# Editing a nanobody against a bacterial GYD family protein

The surface this nanobody covers is a largely hydrophobic helix face, rich in alanine and valine, bordered by a strand, loops and part of another helix. It belongs to a bacterial GYD family protein.

Target sequence: MALYMTQFSYSSDAWAALAKRPEDRGKVFGALVERFGGKFHDIYYCFGDYDGLVMYEAPDNATAAAIVVAATSPGHLKATKTTPLFTMSDAMELLRRAGGVSYRAPA

Starting nanobody: QLQLVESGGGLVQAGGSMRLSCAASGSLGNSITGWHRQAPGKQRELVAAIIEDELIYDDSVKGRFTISRDNTKNTVYLQMNSLKVEDTAVYYCARFDFSDNRLLQYWGQGTQVTVSS

The predicted pose of the binder on its target:
């Protein structure tokens, strides 16, 4: 299982609908992730270029892509950006491997 | 701009079969392509997708529908067998690209599939 973060922005119509009838979008997205064999962690709303982000695990990049495609199908998301993540444990291991190897630049 | 044009929809009796085609105006390459549907009064949902060499199906159509792609013709197909009344919907062809991790979406205009009992 790999870890992903997907940042998302809602359309104006989606915001209007959520303001009228607020709901926990994490439960809905989490159910989608589980149907694809993944594990949902958290949803956060944020300031900035995106309106929020979700954290989840998926078996591979193709499954994470399928989850994102399925989530965008209703047309309520204006934009998404999906980033595979490394845990600190993963990062330590890849750094130890990199530190054991040298690379000769062109001269 | 990439154009996607669906064809092959229409009226079919329950238990019957139908094949949808989606002609792209440009190369599909290894892009994500798929079929989505919107039933009356419902939101649009993913039916089937090709992601690299992996085929993804919604549980409601698994075993009955088959997605395929012919890159020499820039065409995506959806073979629909054992059709049910619940399969009645407008079917949309779509292409998705992850560019700088952002999702770019291209949609066709849709083709109506009506399954009569």
């Amino acid at each position: 299982m790999a870890l992903y973060m997907t940042q998302f922005s809602y359309s104006s119509d989606a915001w209007a609908a959520l303001a009228k009838r607020p709901e926990d979008r994490g439960k809905v997205f989490g159910a989608l992730v589980e149907r694809f064999g993944g594990k949902f962690h958290d949803i956060y709303y944020c300031f900035g270029d995106y309106d929020g982000l979700v954290m989840y695990e998926a078996p591979d990049n193709a499954t994470a892509a399928a989850i994102v495609v399925a989530a965008t199908s209703p047309g309520h998301l204006k934009a998404t950006k999906t980033t595979p993540l490394f845990t600190m444990s993963d990062a330590m291991e890849l750094l130890r491997r990199a530190g054991g190897v040298s690379y000769r630049a062109p001269a | 701009q990439l154009q996607l044009v669906e064809s092959g929809g229409g009226l079919v009796q329950a238990g019957g079969s139908m094949r949808l085609s989606c002609a792209a105006s440009g190369s599909l390459g290894n892009s994500i392509t798929g079929w989505h549907r919107q039933a009356p009064g419902k939101q649009r949902e993913l039916v089937a997708a090709i992601i690299e060499d992996e085929l993804i199906y919604d549980d409601s159509v698994k075993g009955r529908f088959t997605i395929s792609r012919d890159n020499t013709k820039n065409t995506v197909y959806l073979q629909m067998n054992s059709l049910k009344v619940e399969d009645t919907a407008v079917y949309y062809c779509a292409r998705f690209d992850f560019s700088d991790n952002r999702l770019l979406q291209y949609w066709g205009q849709g083709t109506q599939v009506t399954v009569s009992s």

Every structure and binding outcome here is a computed estimate, and none has been measured. Residues are numbered sequentially along each chain, without an antibody numbering scheme.

Each design makes one edit to the reference, the best design so far. An edit is carried forward only if it improves predicted binding.

## E54Y

Problem: How is E54Y expected to bind relative to the starting design?

Solution: Binding likely improves, and this becomes the reference. In CDR2, E54 sits near the target's D60, another negative charge. Tyrosine instead hydrogen-bonds to D60 and rests against the target's A62. Relief of the repulsion plausibly explains the gain.

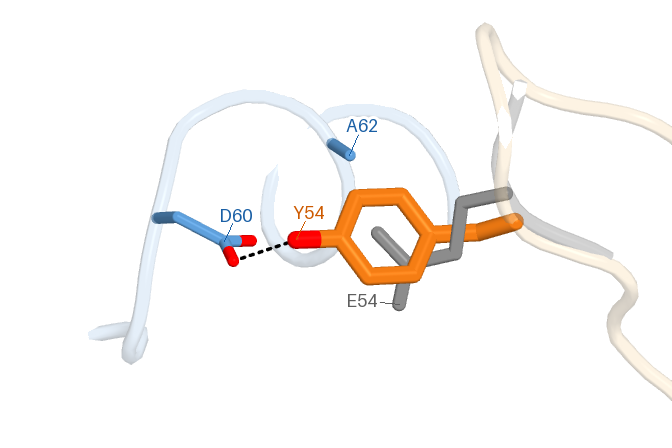
E54Y with target D60 and A62, showing the old side chain in gray, the new one in orange and target residues in blue. Throughout, dashed lines are the polar contacts of just the one model drawn; the text counts only contacts that most of the models share.

## I32M

Problem: Would you expect I32M to loosen the binder's hold?

Solution: Yes, the predicted hold loosens. I32 in CDR1 only grazes the target's A65 and V69, and methionine keeps just the light touch on A65. Such faint contacts explain little, though a compact, branched side chain may fit better here.

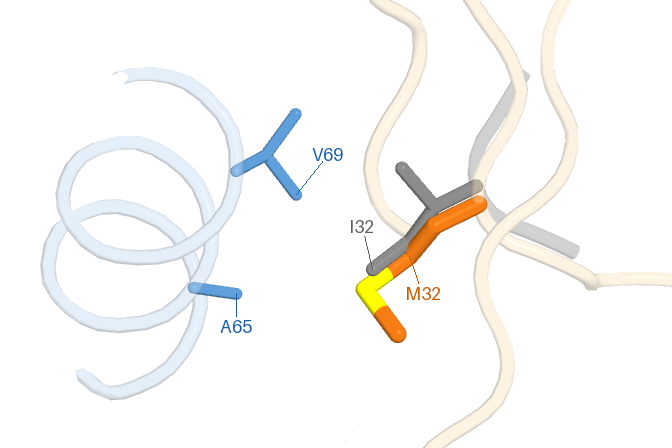
I32M with target A65 and V69.

## F98V

Problem: Is F98V an upgrade over the reference?

Solution: No, it is a predicted downgrade. F98 in CDR3 lies against the target's A65 and V68, whereas valine makes no lasting contact, probably because it is too short. The binder's L103 also shifts from target T72 to V69, and its Y54 loses the bond to D60.

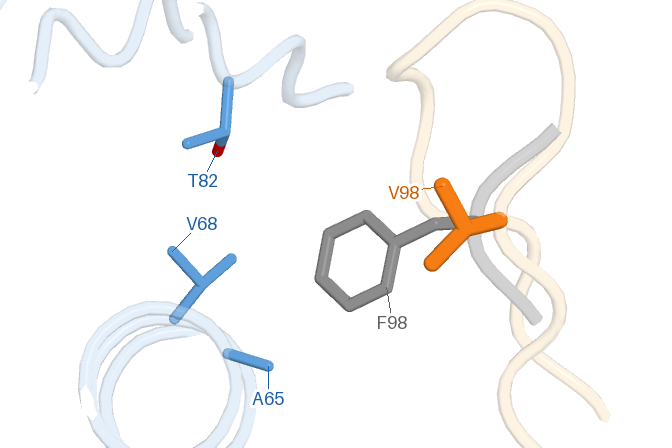
F98V with target A65, V68 and T82.

## R102F

Problem: Can I make R102F without worrying about losing binding?

Solution: No, predicted binding drops sharply. R102 in CDR3 hydrogen-bonds to the target's Y50 and leans on its K81, despite their shared positive charge. Phenylalanine keeps the K81 contact and removes the repulsion, but cannot make that bond. Arginine's polar tip seems worth more than the repulsion costs.

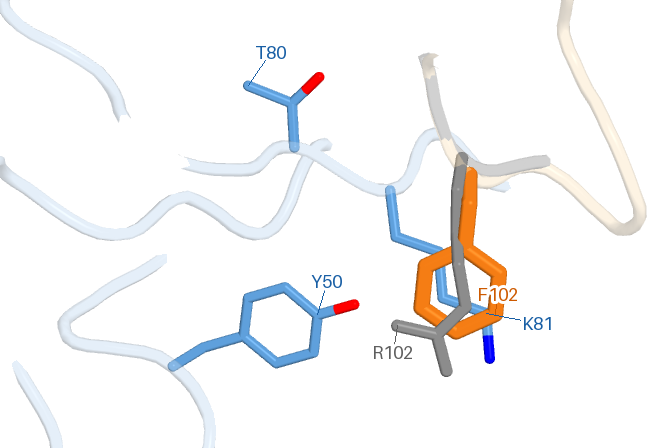
R102F with target Y50, T80 and K81.

## I56Y

Problem: Does I56Y make the binder less sticky toward the target?

Solution: No, it is predicted to be about equally sticky. Either side chain at this CDR2 position meets the target's F36. The binder's Y54 loses its hydrogen bond to D60 at no evident cost, and the reference keeps I56.

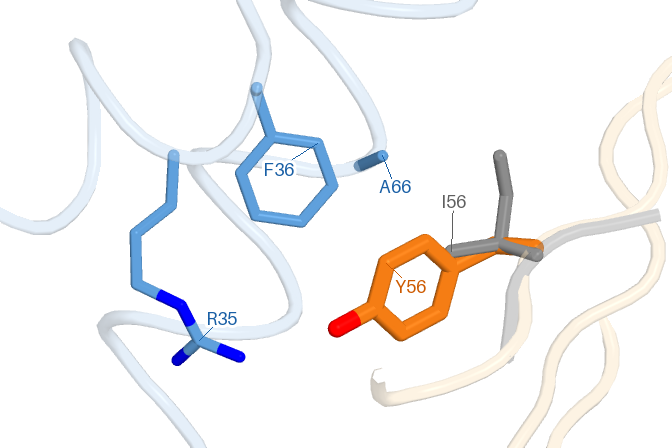
I56Y with target R35, F36 and A66.

## L103H

Problem: What is the expected binding outcome of L103H?

Solution: Binding is likely impaired. L103 in CDR3 rests on the target's T72 and pairs backbone to backbone with its T80. Histidine gives up both and touches target T82 instead.

The binder's N101 also loses its backbone pairing with T82, F98 leaves V68, and Y54 loses its bond to D60. New contacts from binder I32, H36 and R44 to the target helix do not compensate. Leucine may be holding CDR3 in line with the strand.

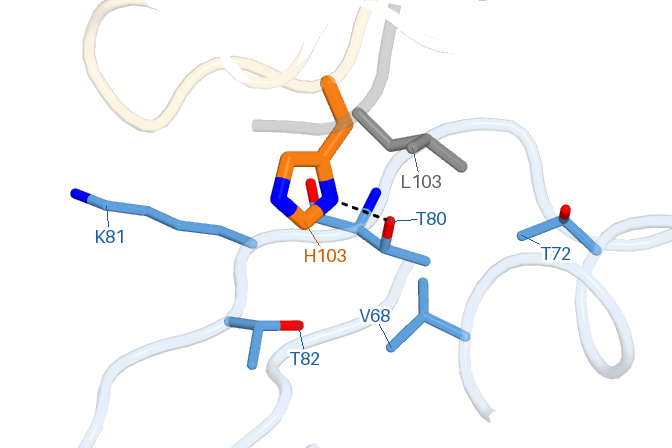
L103H with target V68, T72, T80, K81 and T82.

## N101G

Problem: Would you expect N101G to loosen the binder's hold?

Solution: No, the predicted hold tightens, and N101G joins E54Y in the reference. N101 in CDR3 touches the target's K81 and T82 and hydrogen-bonds to the T82 backbone through both its side chain and its own backbone. Glycine keeps only the backbone pairing, while the binder's neighboring D100 gains a salt bridge to K81. Glycine's flexibility may let the loop settle against the strand with less strain.

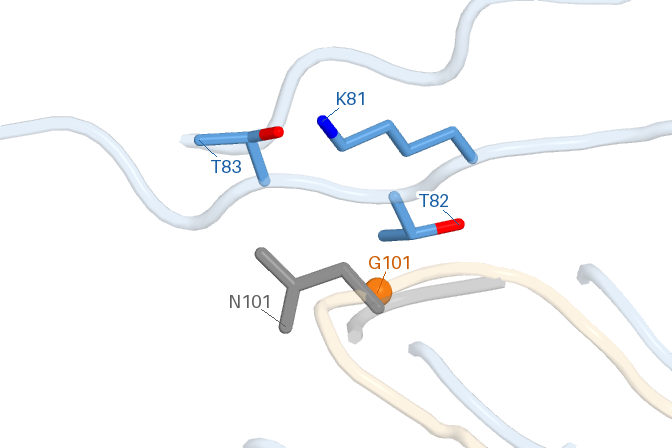
N101G with target K81, T82 and T83.

## F96H

Problem: Is F96H an upgrade for binding?

Solution: Yes, it is a predicted upgrade and enters the reference. Both rings at this CDR3 position sit against the target's V69, so the differences lie nearby. The binder's F98 now reaches V69 too, its Q105 hydrogen-bonds to target T72, and its D100 loses the salt bridge. A smaller, more polar ring may help its neighbors approach the helix.

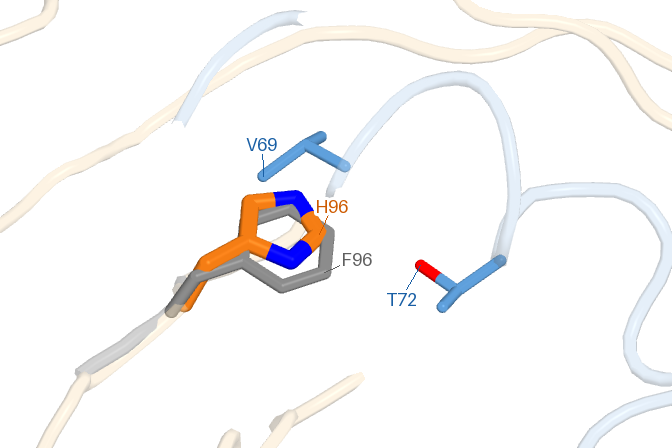
F96H with target V69 and T72.

## I51V

Problem: Can I make I51V without losing binding?

Solution: Yes, binding is expected to hold steady. I51 in CDR2 covers the target's A62, A65 and A66, while the shorter valine reaches only A62. The extra coverage appears dispensable, but with nothing gained, I51 stays.

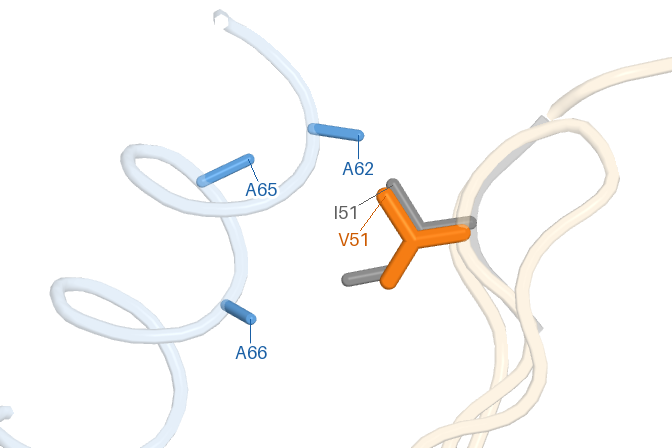
I51V with target A62, A65 and A66.

## I32W

Problem: With I32W, does the binder become less sticky?

Solution: Yes, far less sticky in the prediction. In this reference, I32 just brushes the target's A65. Tryptophan presses on target A66 and V69, but the binder's I51 loses A65 and A66, and its Y54 loses the bond to D60. Since I51V sheds the same alanine contacts harmlessly, the likelier problem is a bulky ring disturbing how the binder sits on the helix.

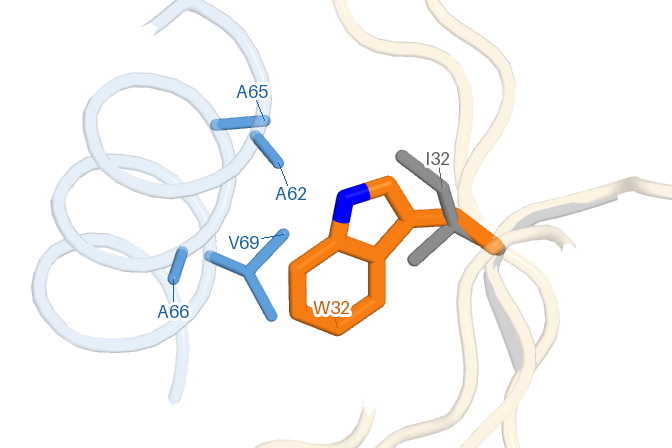
I32W with target A62, A65, A66 and V69.

## D53G

Problem: How is D53G expected to compare with the reference?

Solution: Binding is likely comparable. Neither aspartate nor glycine at this CDR2 position keeps contact with the target. The bond from binder Y54 to target D60 again disappears without a clear penalty.

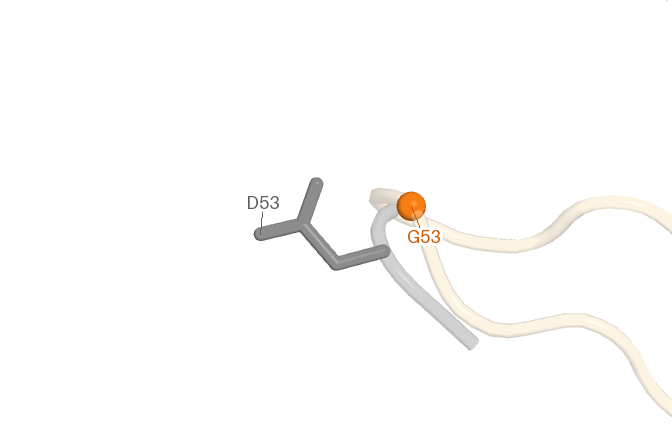
D53G, with no target residue near enough to draw.

## L104K

Problem: Would you expect L104K to loosen the hold?

Solution: No, the modelled hold is essentially unchanged. Unlike its CDR3 neighbor L103, this position has no stable target contact as either leucine or lysine, which may be why a charge is tolerated.

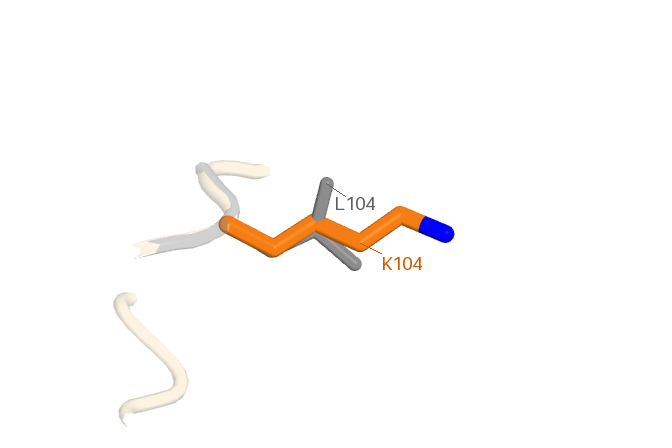
L104K, with no target residue close enough to show.

## Y54K

Problem: Is Y54K an upgrade over the reference?

Solution: No, it is a predicted sideways move, so Y54 stays. Lysine trades tyrosine's contacts with target D60 and A62 for a hydrogen bond to target T63. That such different side chains do about equally well suggests the earlier gain comes mainly from removing glutamate.

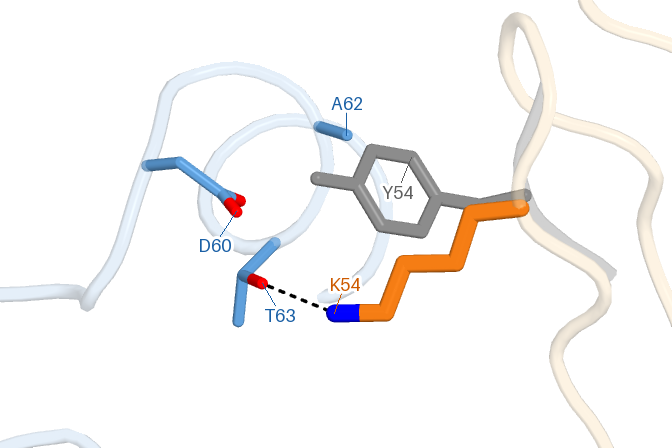
Y54K with target D60, A62 and T63.

## S99D

Problem: Can I make S99D without giving up binding?

Solution: Yes, predicted binding holds steady. Neither residue at this CDR3 position consistently engages the target. The binder's adjacent F98 loses touch with target V69, apparently at little cost.

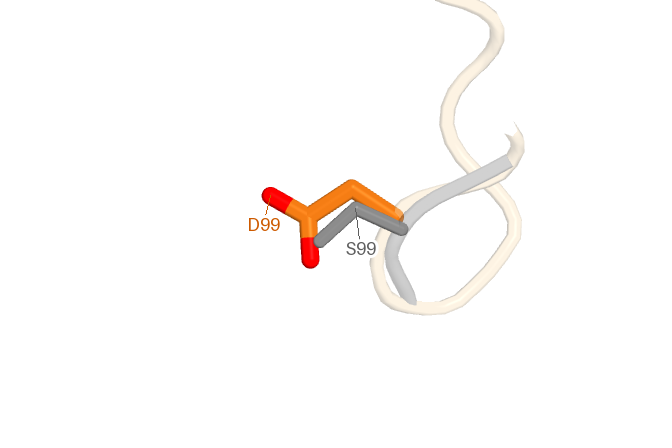
S99D, with no target residue near enough to draw.

## T33V

Problem: Does T33V make the binder less sticky?

Solution: No, its computed stickiness is about the same. The edit swaps a hydroxyl for a methyl in CDR1, and neither version makes lasting contact with the target.

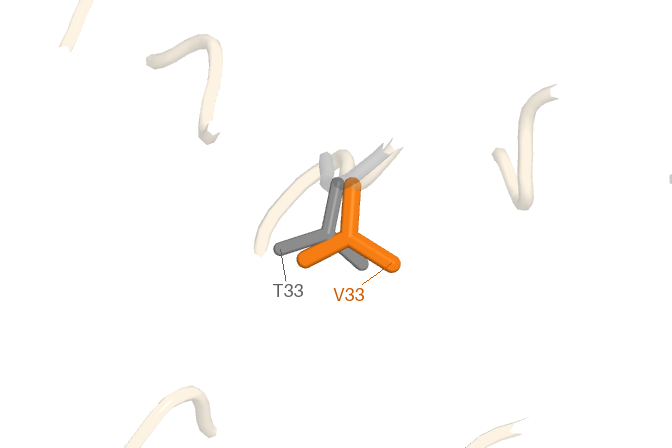
T33V, with no target residue close enough to show.

## Q105F

Problem: What is the expected binding outcome of Q105F?

Solution: Binding is likely much impaired. Q105 in CDR3 hydrogen-bonds to the target's T72, whereas phenylalanine merely lies against it, and the binder's F98 loses V69. New backbone hydrogen bonds from binder R44 and E45 to target S73 do not rescue the design, nor does a restored salt bridge from binder D100 to K81. The T72 hydroxyl probably needs a polar partner here.

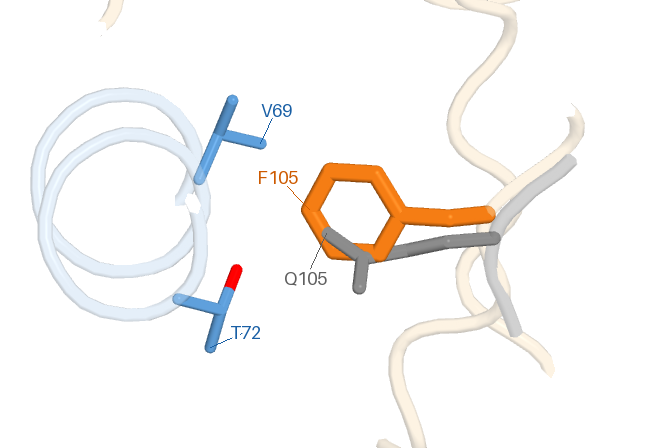
Q105F with target V69 and T72.

## D100E

Problem: Would you expect D100E to loosen the hold?

Solution: No, the predicted hold stays about the same. Both acids at this CDR3 position only skim the target's K81, so the added length brings no firmer contact.

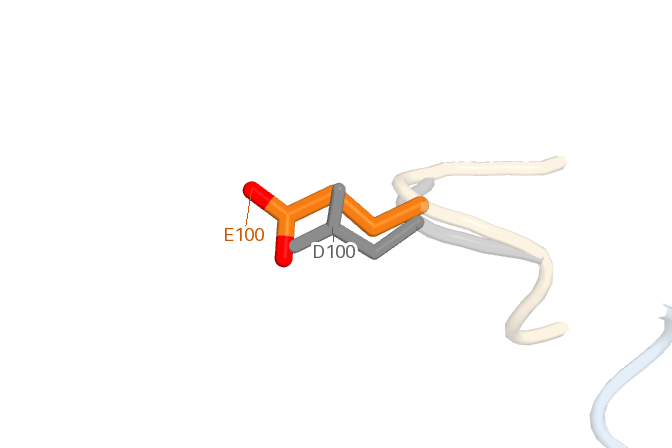
D100E, with no target residue near enough to draw.

## The best design: E54Y/F96H/N101G

Final sequence: QLQLVESGGGLVQAGGSMRLSCAASGSLGNSITGWHRQAPGKQRELVAAIIEDYLIYDDSVKGRFTISRDNTKNTVYLQMNSLKVEDTAVYYCARHDFSDGRLLQYWGQGTQVTVSS

This design is predicted to bind far better than the starting nanobody, and its interface is modelled with confidence.

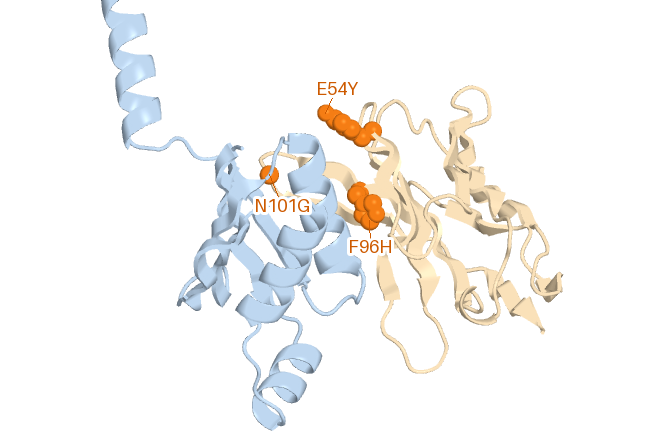
The whole final complex, with the target in pale blue, the binder in pale orange and the E54Y/F96H/N101G changes as orange spheres.

## What this target wants from a binder

The predictions favor close-fitting, mostly hydrophobic cover on the target helix. The binder's F98 reaches A65, V68 and V69, supported by L46 and by isoleucine or valine at 51. Histidine does better than phenylalanine at 96.

Along the target strand, they favor backbone pairing, with a flexible glycine at binder position 101 opposite T82 and leucine at 103 opposite T80. They also favor arginine at 102, beside target K81, and glutamine at 105 to bond with target T72.

In the final model, the binder's H36 and R44 also hydrogen-bond to target S73, and its D58 forms a salt bridge with target R35, though no edit tests these. Binder position 56 meets target F36 as either isoleucine or tyrosine, and positions 33, 53, 99, 100 and 104 tolerate the edits tried without gain.

On the binder, the predictions argue against glutamate at 54 beside target D60, longer or bulkier side chains at 32, shrinking F98 to valine, histidine at 103 and phenylalanine in place of the polar residues at 102 and 105.